Editing a minibinder against universal stress protein UspA

The target is universal stress protein UspA from Eggerthellaceae.

Target sequence: MAVNTMLVAYDESEGAARALDMAASLAETNPQAHIDIVYVVPIPMLDEQQMVNFREILDMMLSDGEELLAEAGQRMGEDVAARTDSLLLTGTSPATEILKLIDQRDYDLVIVGNRGLSGLKEYMGSVSHKVLHGSSVPVLIAK

Starting binder sequence: RLLENARLLSATVDARGNITFYISKVRDGRVYDVDMTLLFDPDTGRLYRIEFRFRYRPDRPADAR

Modelled complex:
Amino acid sequence: MAVNTMLVAYDESEGAARALDMAASLAETNPQAHIDIVYVVPIPMLDEQQMVNFREILDMMLSDGEELLAEAGQRMGEDVAARTDSLLLTGTSPATEILKLIDQRDYDLVIVGNRGLSGLKEYMGSVSHKVLHGSSVPVLIAK
Amino acid sequence: RLLENARLLSATVDARGNITFYISKVRDGRVYDVDMTLLFDPDTGRLYRIEFRFRYRPDRPADAR
């Protein structure tokens, strides 16, 4: 079975970096492969007045998210980067927004990172856990 | 700044009232096509989400034209 369309749930973690490296490796061996990298900026539910007061912080959070995604694209070789889109979304629940993308697009594989405590039992972060249990397509967990 | 080195090319409005801005942007020597979509709740008319899709365009030079 060929993996032609991949979604990578991304953040600053080492697990997310490993997830991206796995996607890039798969794309290097399949010239038809395409990667979407998604980062969700968690935004609380704000009324109109609260949004006005939050605007500068929101702009900074969006700018930081763009920088994170640009750095992810630079980890890739030029050929894979040309077949990669970066998605920056706002939402109150990052897992919910990722699951919506999965239901709205025809991904063959979703790749998520896992989060472990230093020197302790490995455990799954809440976003990865929710995506694994809610996804309608195969999920690969990068450890 | 999110919109630094960016040029608005066009905008569309869909049947639900959502607005997509089509933007050309340069970052770190790379050219991107950017779709910025403002999503509105069809029942209340309020903006509830902003979405960006950055597509890398290696076929376009990043120079000042």

All the structures and binding outcomes described here are computed predictions, and none has been measured.

Step 1 is R30→H + E51→M. In the starting binder, which serves as the reference until a variant outranks it, R30 forms a salt bridge with target E78, and E51, on the fourth strand, rests against target L89. The variant ranks far lower, and its position on the target is uncertain. Histidine is shorter than arginine and mostly neutral, so losing the salt bridge is a plausible cost, but either edit could be responsible.

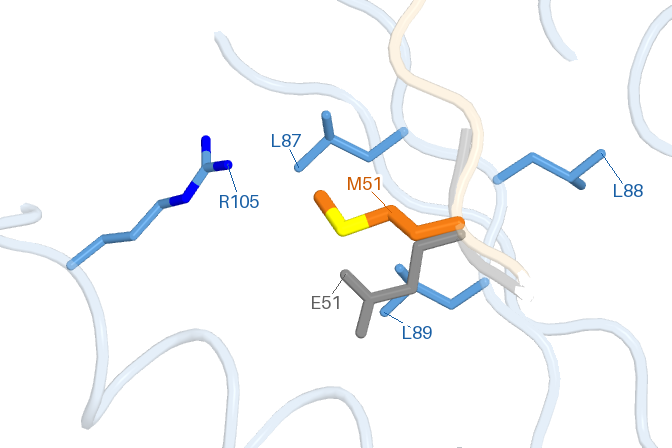
Binder edit E51→M near target L87, L88, L89 and R105, with the old side chain in gray, the new one in orange and target residues in blue. Only one of the repeated predictions is pictured each time, with dashes for its possible hydrogen bonds; only those that persist from model to model count as bonds in the text.

Step 2 tries F54→W, further along the fourth strand. Binder F54 lies against target E66 and S86, and its backbone hydrogen-bonds to that of S86. Predicted affinity is lower. No reliable bound arrangement emerges, so it is only a guess that the larger indole ring fits poorly among its present neighbours.

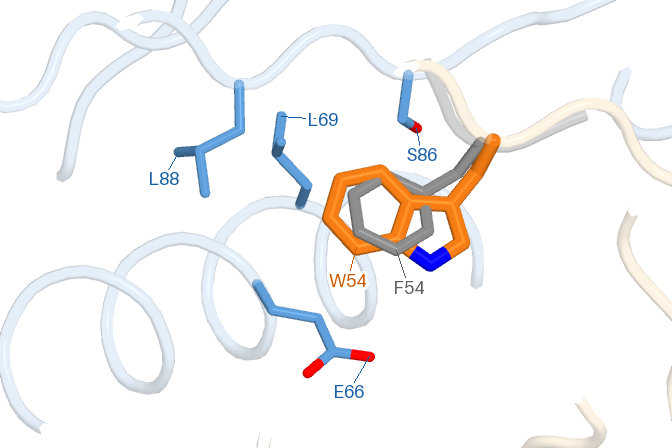
Binder edit F54→W beside target E66, L69, S86 and L88.

Step 3, F54→R, replaces the same ring next to target E66 and S86 with a flexible, positive side chain. This ranks far below the reference, with no dependable placement. Arginine could in principle pair with target E66, but that opportunity apparently does not make up for the flat, nonpolar surface removed.

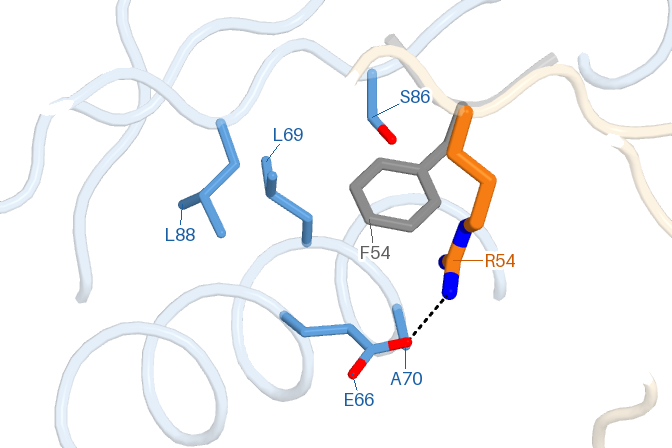
Binder edit F54→R among target E66, L69, A70, S86 and L88.

In step 4 the edit is I50→D. Binder I50, also on the fourth strand, holds target T90 through backbone hydrogen bonding. Predicted affinity is much lower, and the complex is too uncertain to inspect. Backbone contacts can still depend on the side chain: isoleucine favors an extended strand and aspartate does not, so the edit may unsettle the shape needed for pairing.

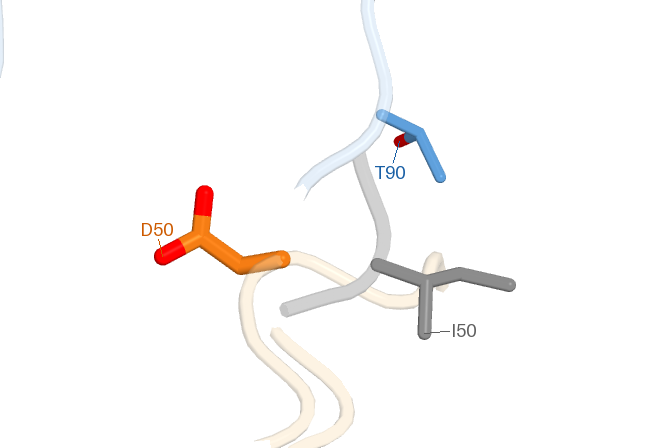
Binder edit I50→D next to target T90.

Step 5 combines E51→R + R55→H, at binder strand positions that touch target L89 and D85 respectively. The pair ranks far lower and yields no trustworthy binding mode. Reversing one charge and largely removing another beside an acidic target residue could each be disruptive, and this step cannot separate the two.

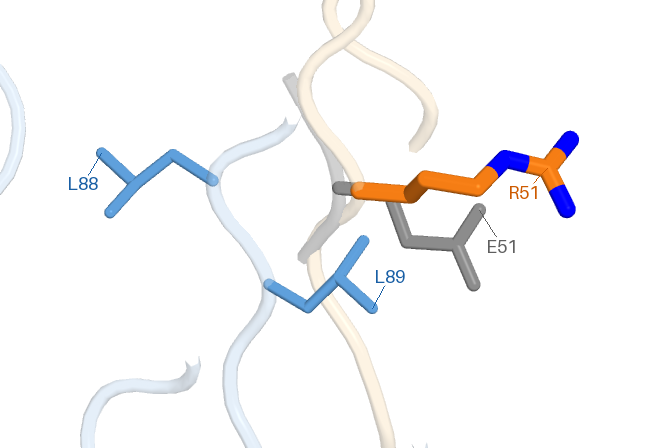
Binder edit E51→R near target L88 and L89, with the variant superimposed on the earlier design's pose.

Step 6 is F54→V, which puts a small, branched side chain where the binder's ring meets target E66 and S86. The result is a much lower predicted affinity, without a well-defined complex. Valine suits strands, so the likelier problem is reach: it may be too short to cover the surface that phenylalanine covers.

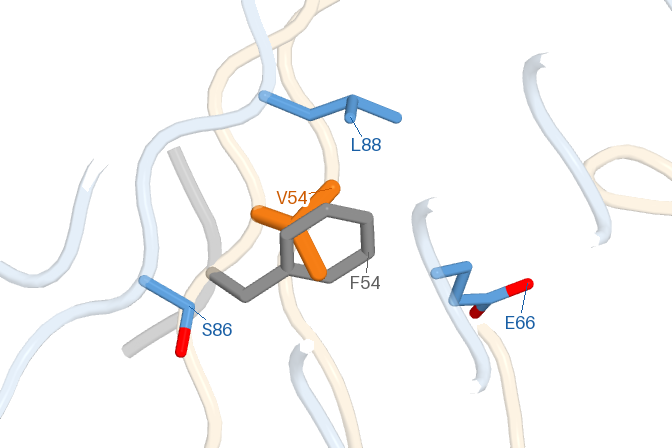
Binder edit F54→V with target E66, S86 and L88.

Step 7 moves to the binder's N-terminal loop with L2→F. The leucine sits against L62 and E66 on a target helix. This variant ranks far lower, and where it would dock is unclear. A rigid ring may be harder to accommodate than leucine in this particular sequence, though there are no contacts to check that against.

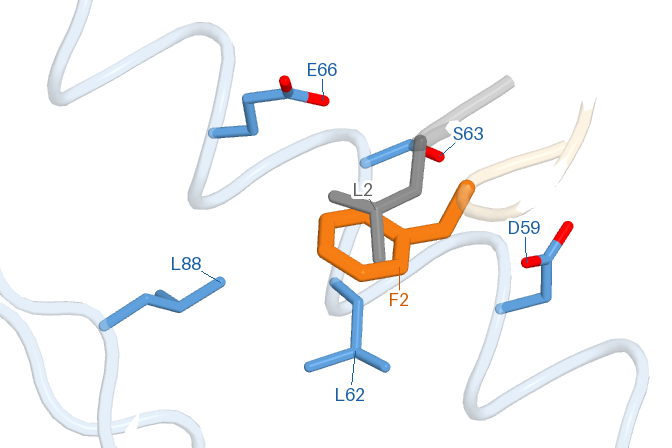
Binder edit L2→F near target D59, L62, S63, E66 and L88.

Step 8 makes D28→S + I50→S. Binder D28, in a loop, hydrogen-bonds to target Q74, while binder I50 pairs with the backbone of target T90. Predicted affinity comes out far lower, with no convincing bound structure. Serine is a weaker strand former than isoleucine, which would fit step 4, but disturbing the bond to target Q74 could also contribute.

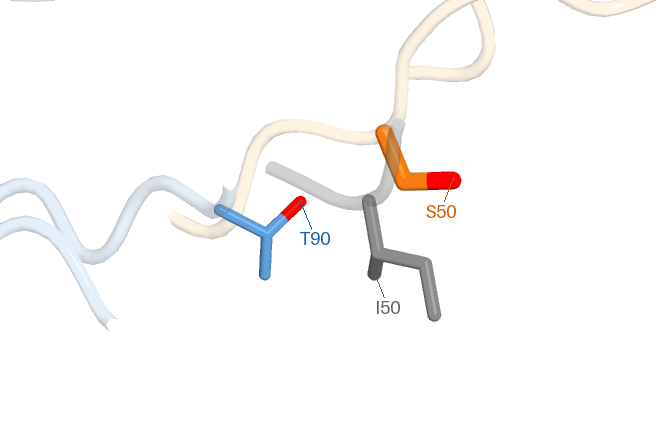
Binder edit I50→S alongside target T90.

Step 9 is L2→F + E51→G, changing the binder leucine that touches target L62 and E66 and the glutamate that touches target L89. It ranks about level with the reference, which stays in place. Binder F2 now nestles against target L62, E66 and L88, with backbone hydrogen bonds to target D59 and S63, while binder G51 only grazes target L88 and L89. Comparison with step 7 suggests that the glycine offsets the cost of the phenylalanine, perhaps by letting the strand settle differently.

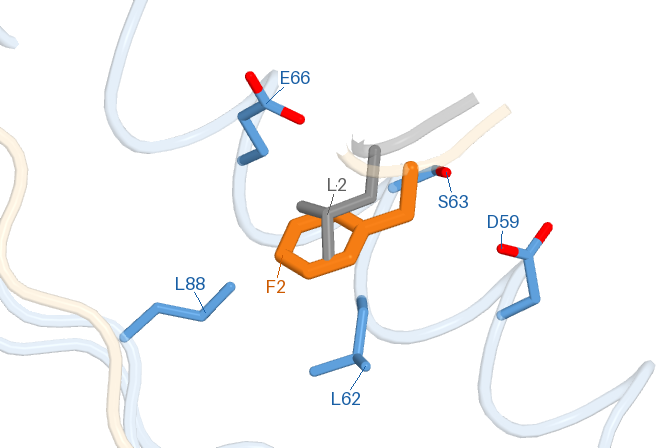
Binder edit L2→F surrounded by target D59, L62, S63, E66 and L88.

Step 10 tests R27→I on the binder's second strand. The arginine forms a salt bridge with target E66 and leans on target E67 and A70. Predicted affinity is lower, and the binder has no clear placement. This face of the target helix is acidic, so it probably suits a long, positive side chain better than a short, nonpolar one.

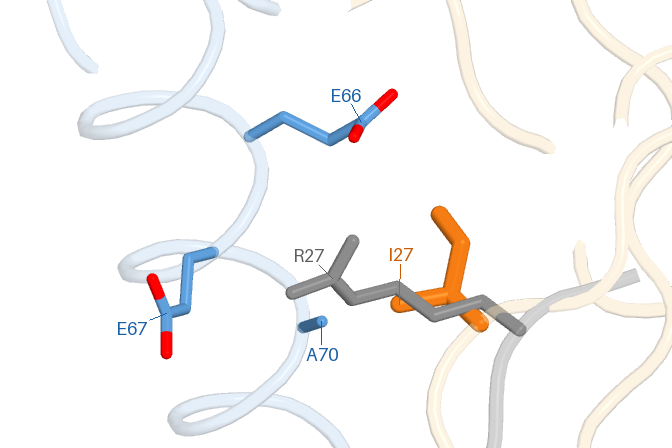
Binder edit R27→I by target E66, E67 and A70.

Step 11 is F21→Y, adding a hydroxyl to a second-strand binder residue that has no consistent contact with the target. The variant ranks higher and becomes the reference, so Y21 is carried forward. The tyrosine makes no lasting target contact either, leaving the gain unexplained by the interface. An effect on the binder's own fold is one possibility.

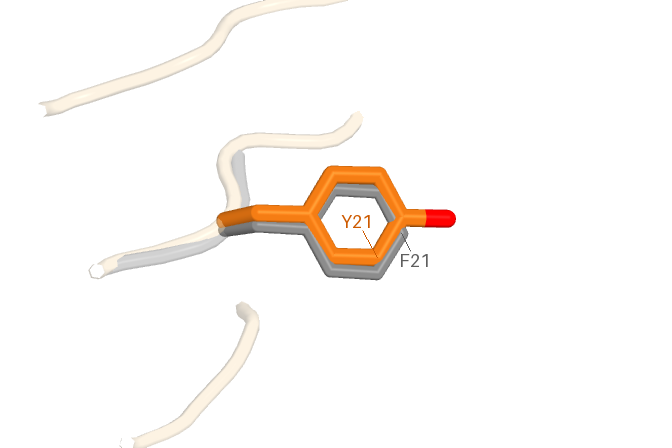
Binder edit F21→Y, with no target residue near enough to draw.

Step 12 applies F54→W to the new reference, in which binder F54 touches target E66, S86 and L88. Predicted affinity is far lower. The tryptophan keeps those contacts and the backbone bond to target S86, and binder L47 even picks up target M51. The contacts do not account for the drop, although touching the same residues need not mean fitting them comfortably.

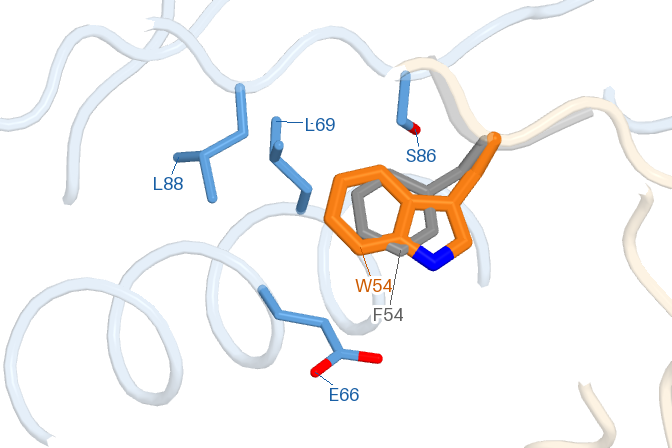
Binder edit F54→W against target E66, L69, S86 and L88.

Step 13, P58→Y, alters the loop after the binder's fourth strand, where proline rests on target A82. It ranks far below the reference, and no bound geometry can be trusted. Proline restricts the backbone and takes little room, so tyrosine may loosen the loop, crowd the target helix, or both.

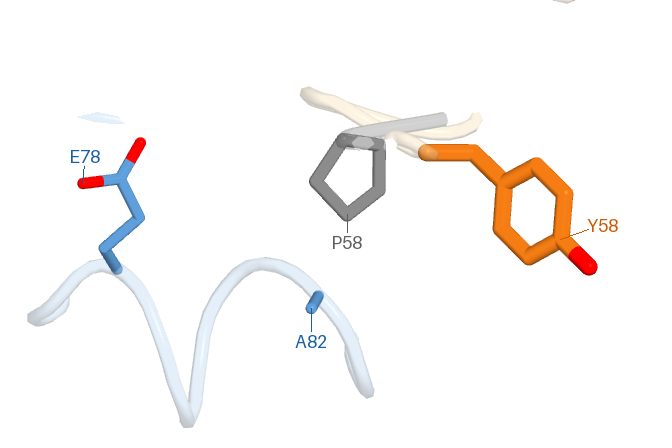
Binder edit P58→Y near target E78 and A82.

Step 14 is Y56→K. Binder Y56, toward the end of the fourth strand, hydrogen-bonds to target E78 and lies across target E78 and A81. Predicted affinity is much lower, with the docking left unresolved. Lysine complements the glutamate's charge, but it probably cannot replace a ring that supplies both broad packing and a well-placed hydroxyl.

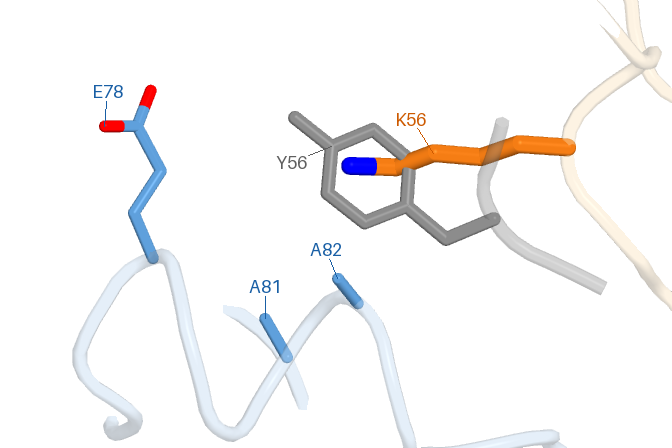
Binder edit Y56→K with target E78, A81 and A82.

Step 15 makes F52→L in the middle of that strand. Binder F52 contacts target L62 and L88 and pairs with the backbone of L88. This ranks higher, so L52 joins Y21 in the reference. The leucine keeps the packing and backbone bond with target L88 but gives up target L62. Elsewhere, binder R46 gains target D47 and binder L47 gains target M51. A smaller hydrophobic residue may let the binder settle so that this loop reaches the target.

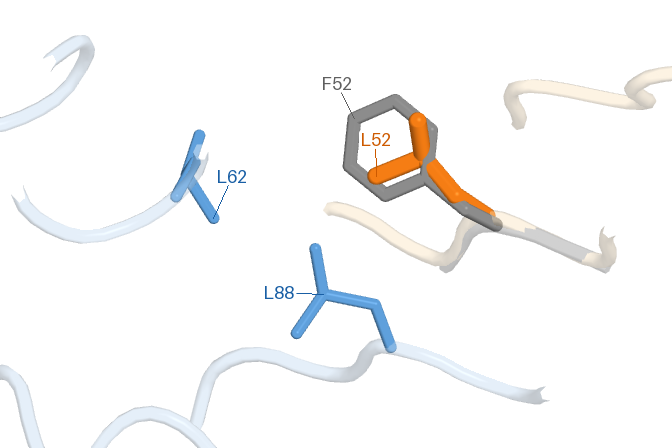
Binder edit F52→L beside target L62 and L88.

Step 16 pairs I50→V + F54→M. Binder I50 bonds to the backbone of target T90, and binder F54 sits against target E66 and S86. The predicted affinity is far lower. Both positions keep their backbone pairing, but the methionine packs only against target E66. Binder R27 gains a salt bridge to target E67, while binder L2 and L3 lose their backbone hydrogen bonds to target D59 and E66. Removing the ring may shift the N-terminal loop, though the valine could share the blame.

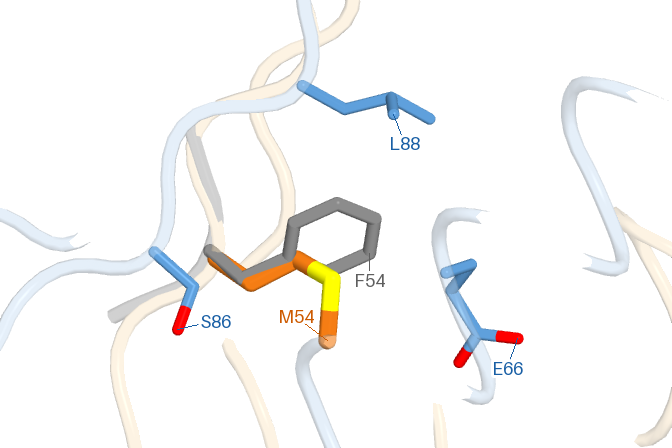
Binder edit F54→M near target E66, S86 and L88.

Step 17 is Y22→H + F54→W. Binder Y22, on the second strand, has no persistent target contact, while binder F54 touches target E66 and S86. The variant ranks higher, and both edits enter the reference. Binder W54 spans target E66, L69, S86 and L88 and keeps the backbone bond, whereas H22 still makes no regular contact. Binder K25 loses its packing and salt bridge with target E66, and binder R27 loses its bridge to the same residue. The smaller binder L52 may leave room that tryptophan lacks in steps 2 and 12, but H22 arrives at the same time, so neither new edit can be credited alone.

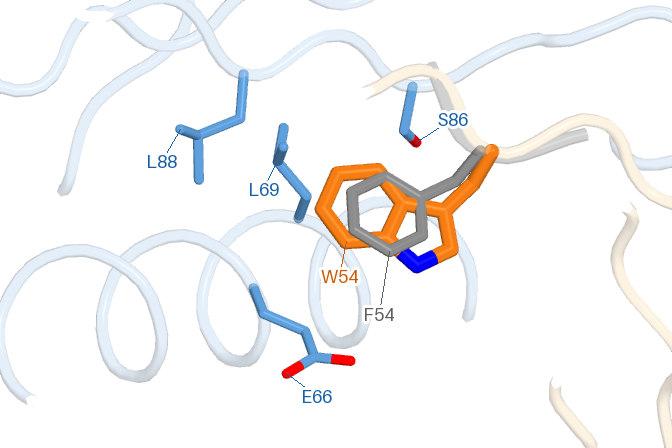
Binder edit F54→W amid target E66, L69, S86 and L88.

Step 18 tries L47→F in the loop before the binder's fourth strand, where leucine touches target M51. Predicted affinity is lower, so the leucine stays. The phenylalanine still meets target M51, and binder K25 regains its salt bridge with target E66. Nothing in these contacts explains the loss, though the ring may match the methionine's shape less well.

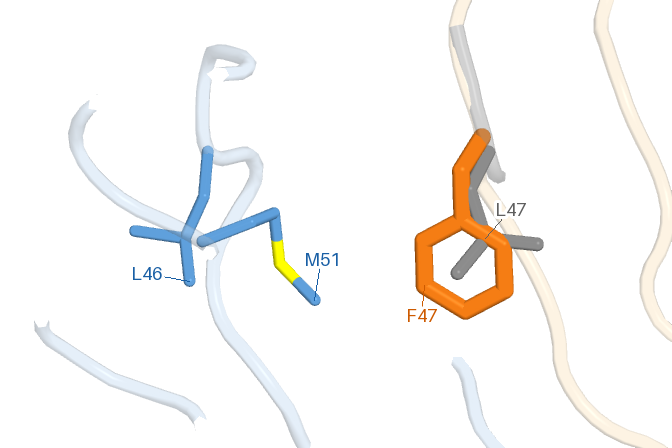
Binder edit L47→F next to target L46 and M51.

The best design overall is the one from step 17, which carries F21→Y + Y22→H + F52→L + F54→W and ranks far higher than the start.

Final binder sequence: RLLENARLLSATVDARGNITYHISKVRDGRVYDVDMTLLFDPDTGRLYRIELRWRYRPDRPADAR

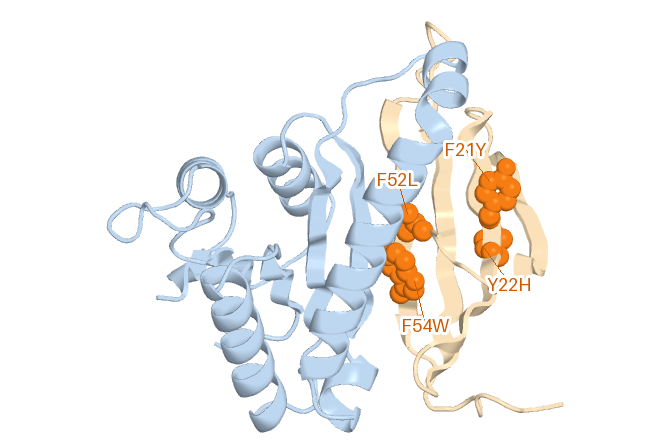
The whole final complex, with the target in pale blue, the binder in pale orange and side chains that differ from the start as orange spheres.

Against this target, the predictions favor a binder strand that pairs with the target's own, with binder positions 50, 52 and 54 bonded to the backbones of target T90, L88 and S86. Isoleucine is preferred at 50 and leucine over phenylalanine at 52. Position 54 does best with an aromatic ring, and tryptophan comes out ahead only alongside binder L52 and H22. Tyrosine is favored at binder position 21, even without a direct contact.

Around that strand, the favored design meets a largely acidic surface with arginines: binder R27 pairs with target E67, R30 with target E78, R49 with target E97, and R53 with target D36 and D85, although the last two arginines are never varied. Binder Y56 and P58 cover the target helix around E78 to A82, while leucines at binder positions 2 and 47 supply nonpolar contact with target L62 and M51.

The predictions argue against aspartate at binder position 50, isoleucine at 27, a nonaromatic residue at 54, and lysine at 56, even where a new positive charge would sit near a target glutamate. They also disfavor adding a bulky aromatic ring as a lone edit at 2, 47 or 58. These preferences can depend on the rest of the sequence, so an edit that ranks lower once may deserve another try after its neighbours change.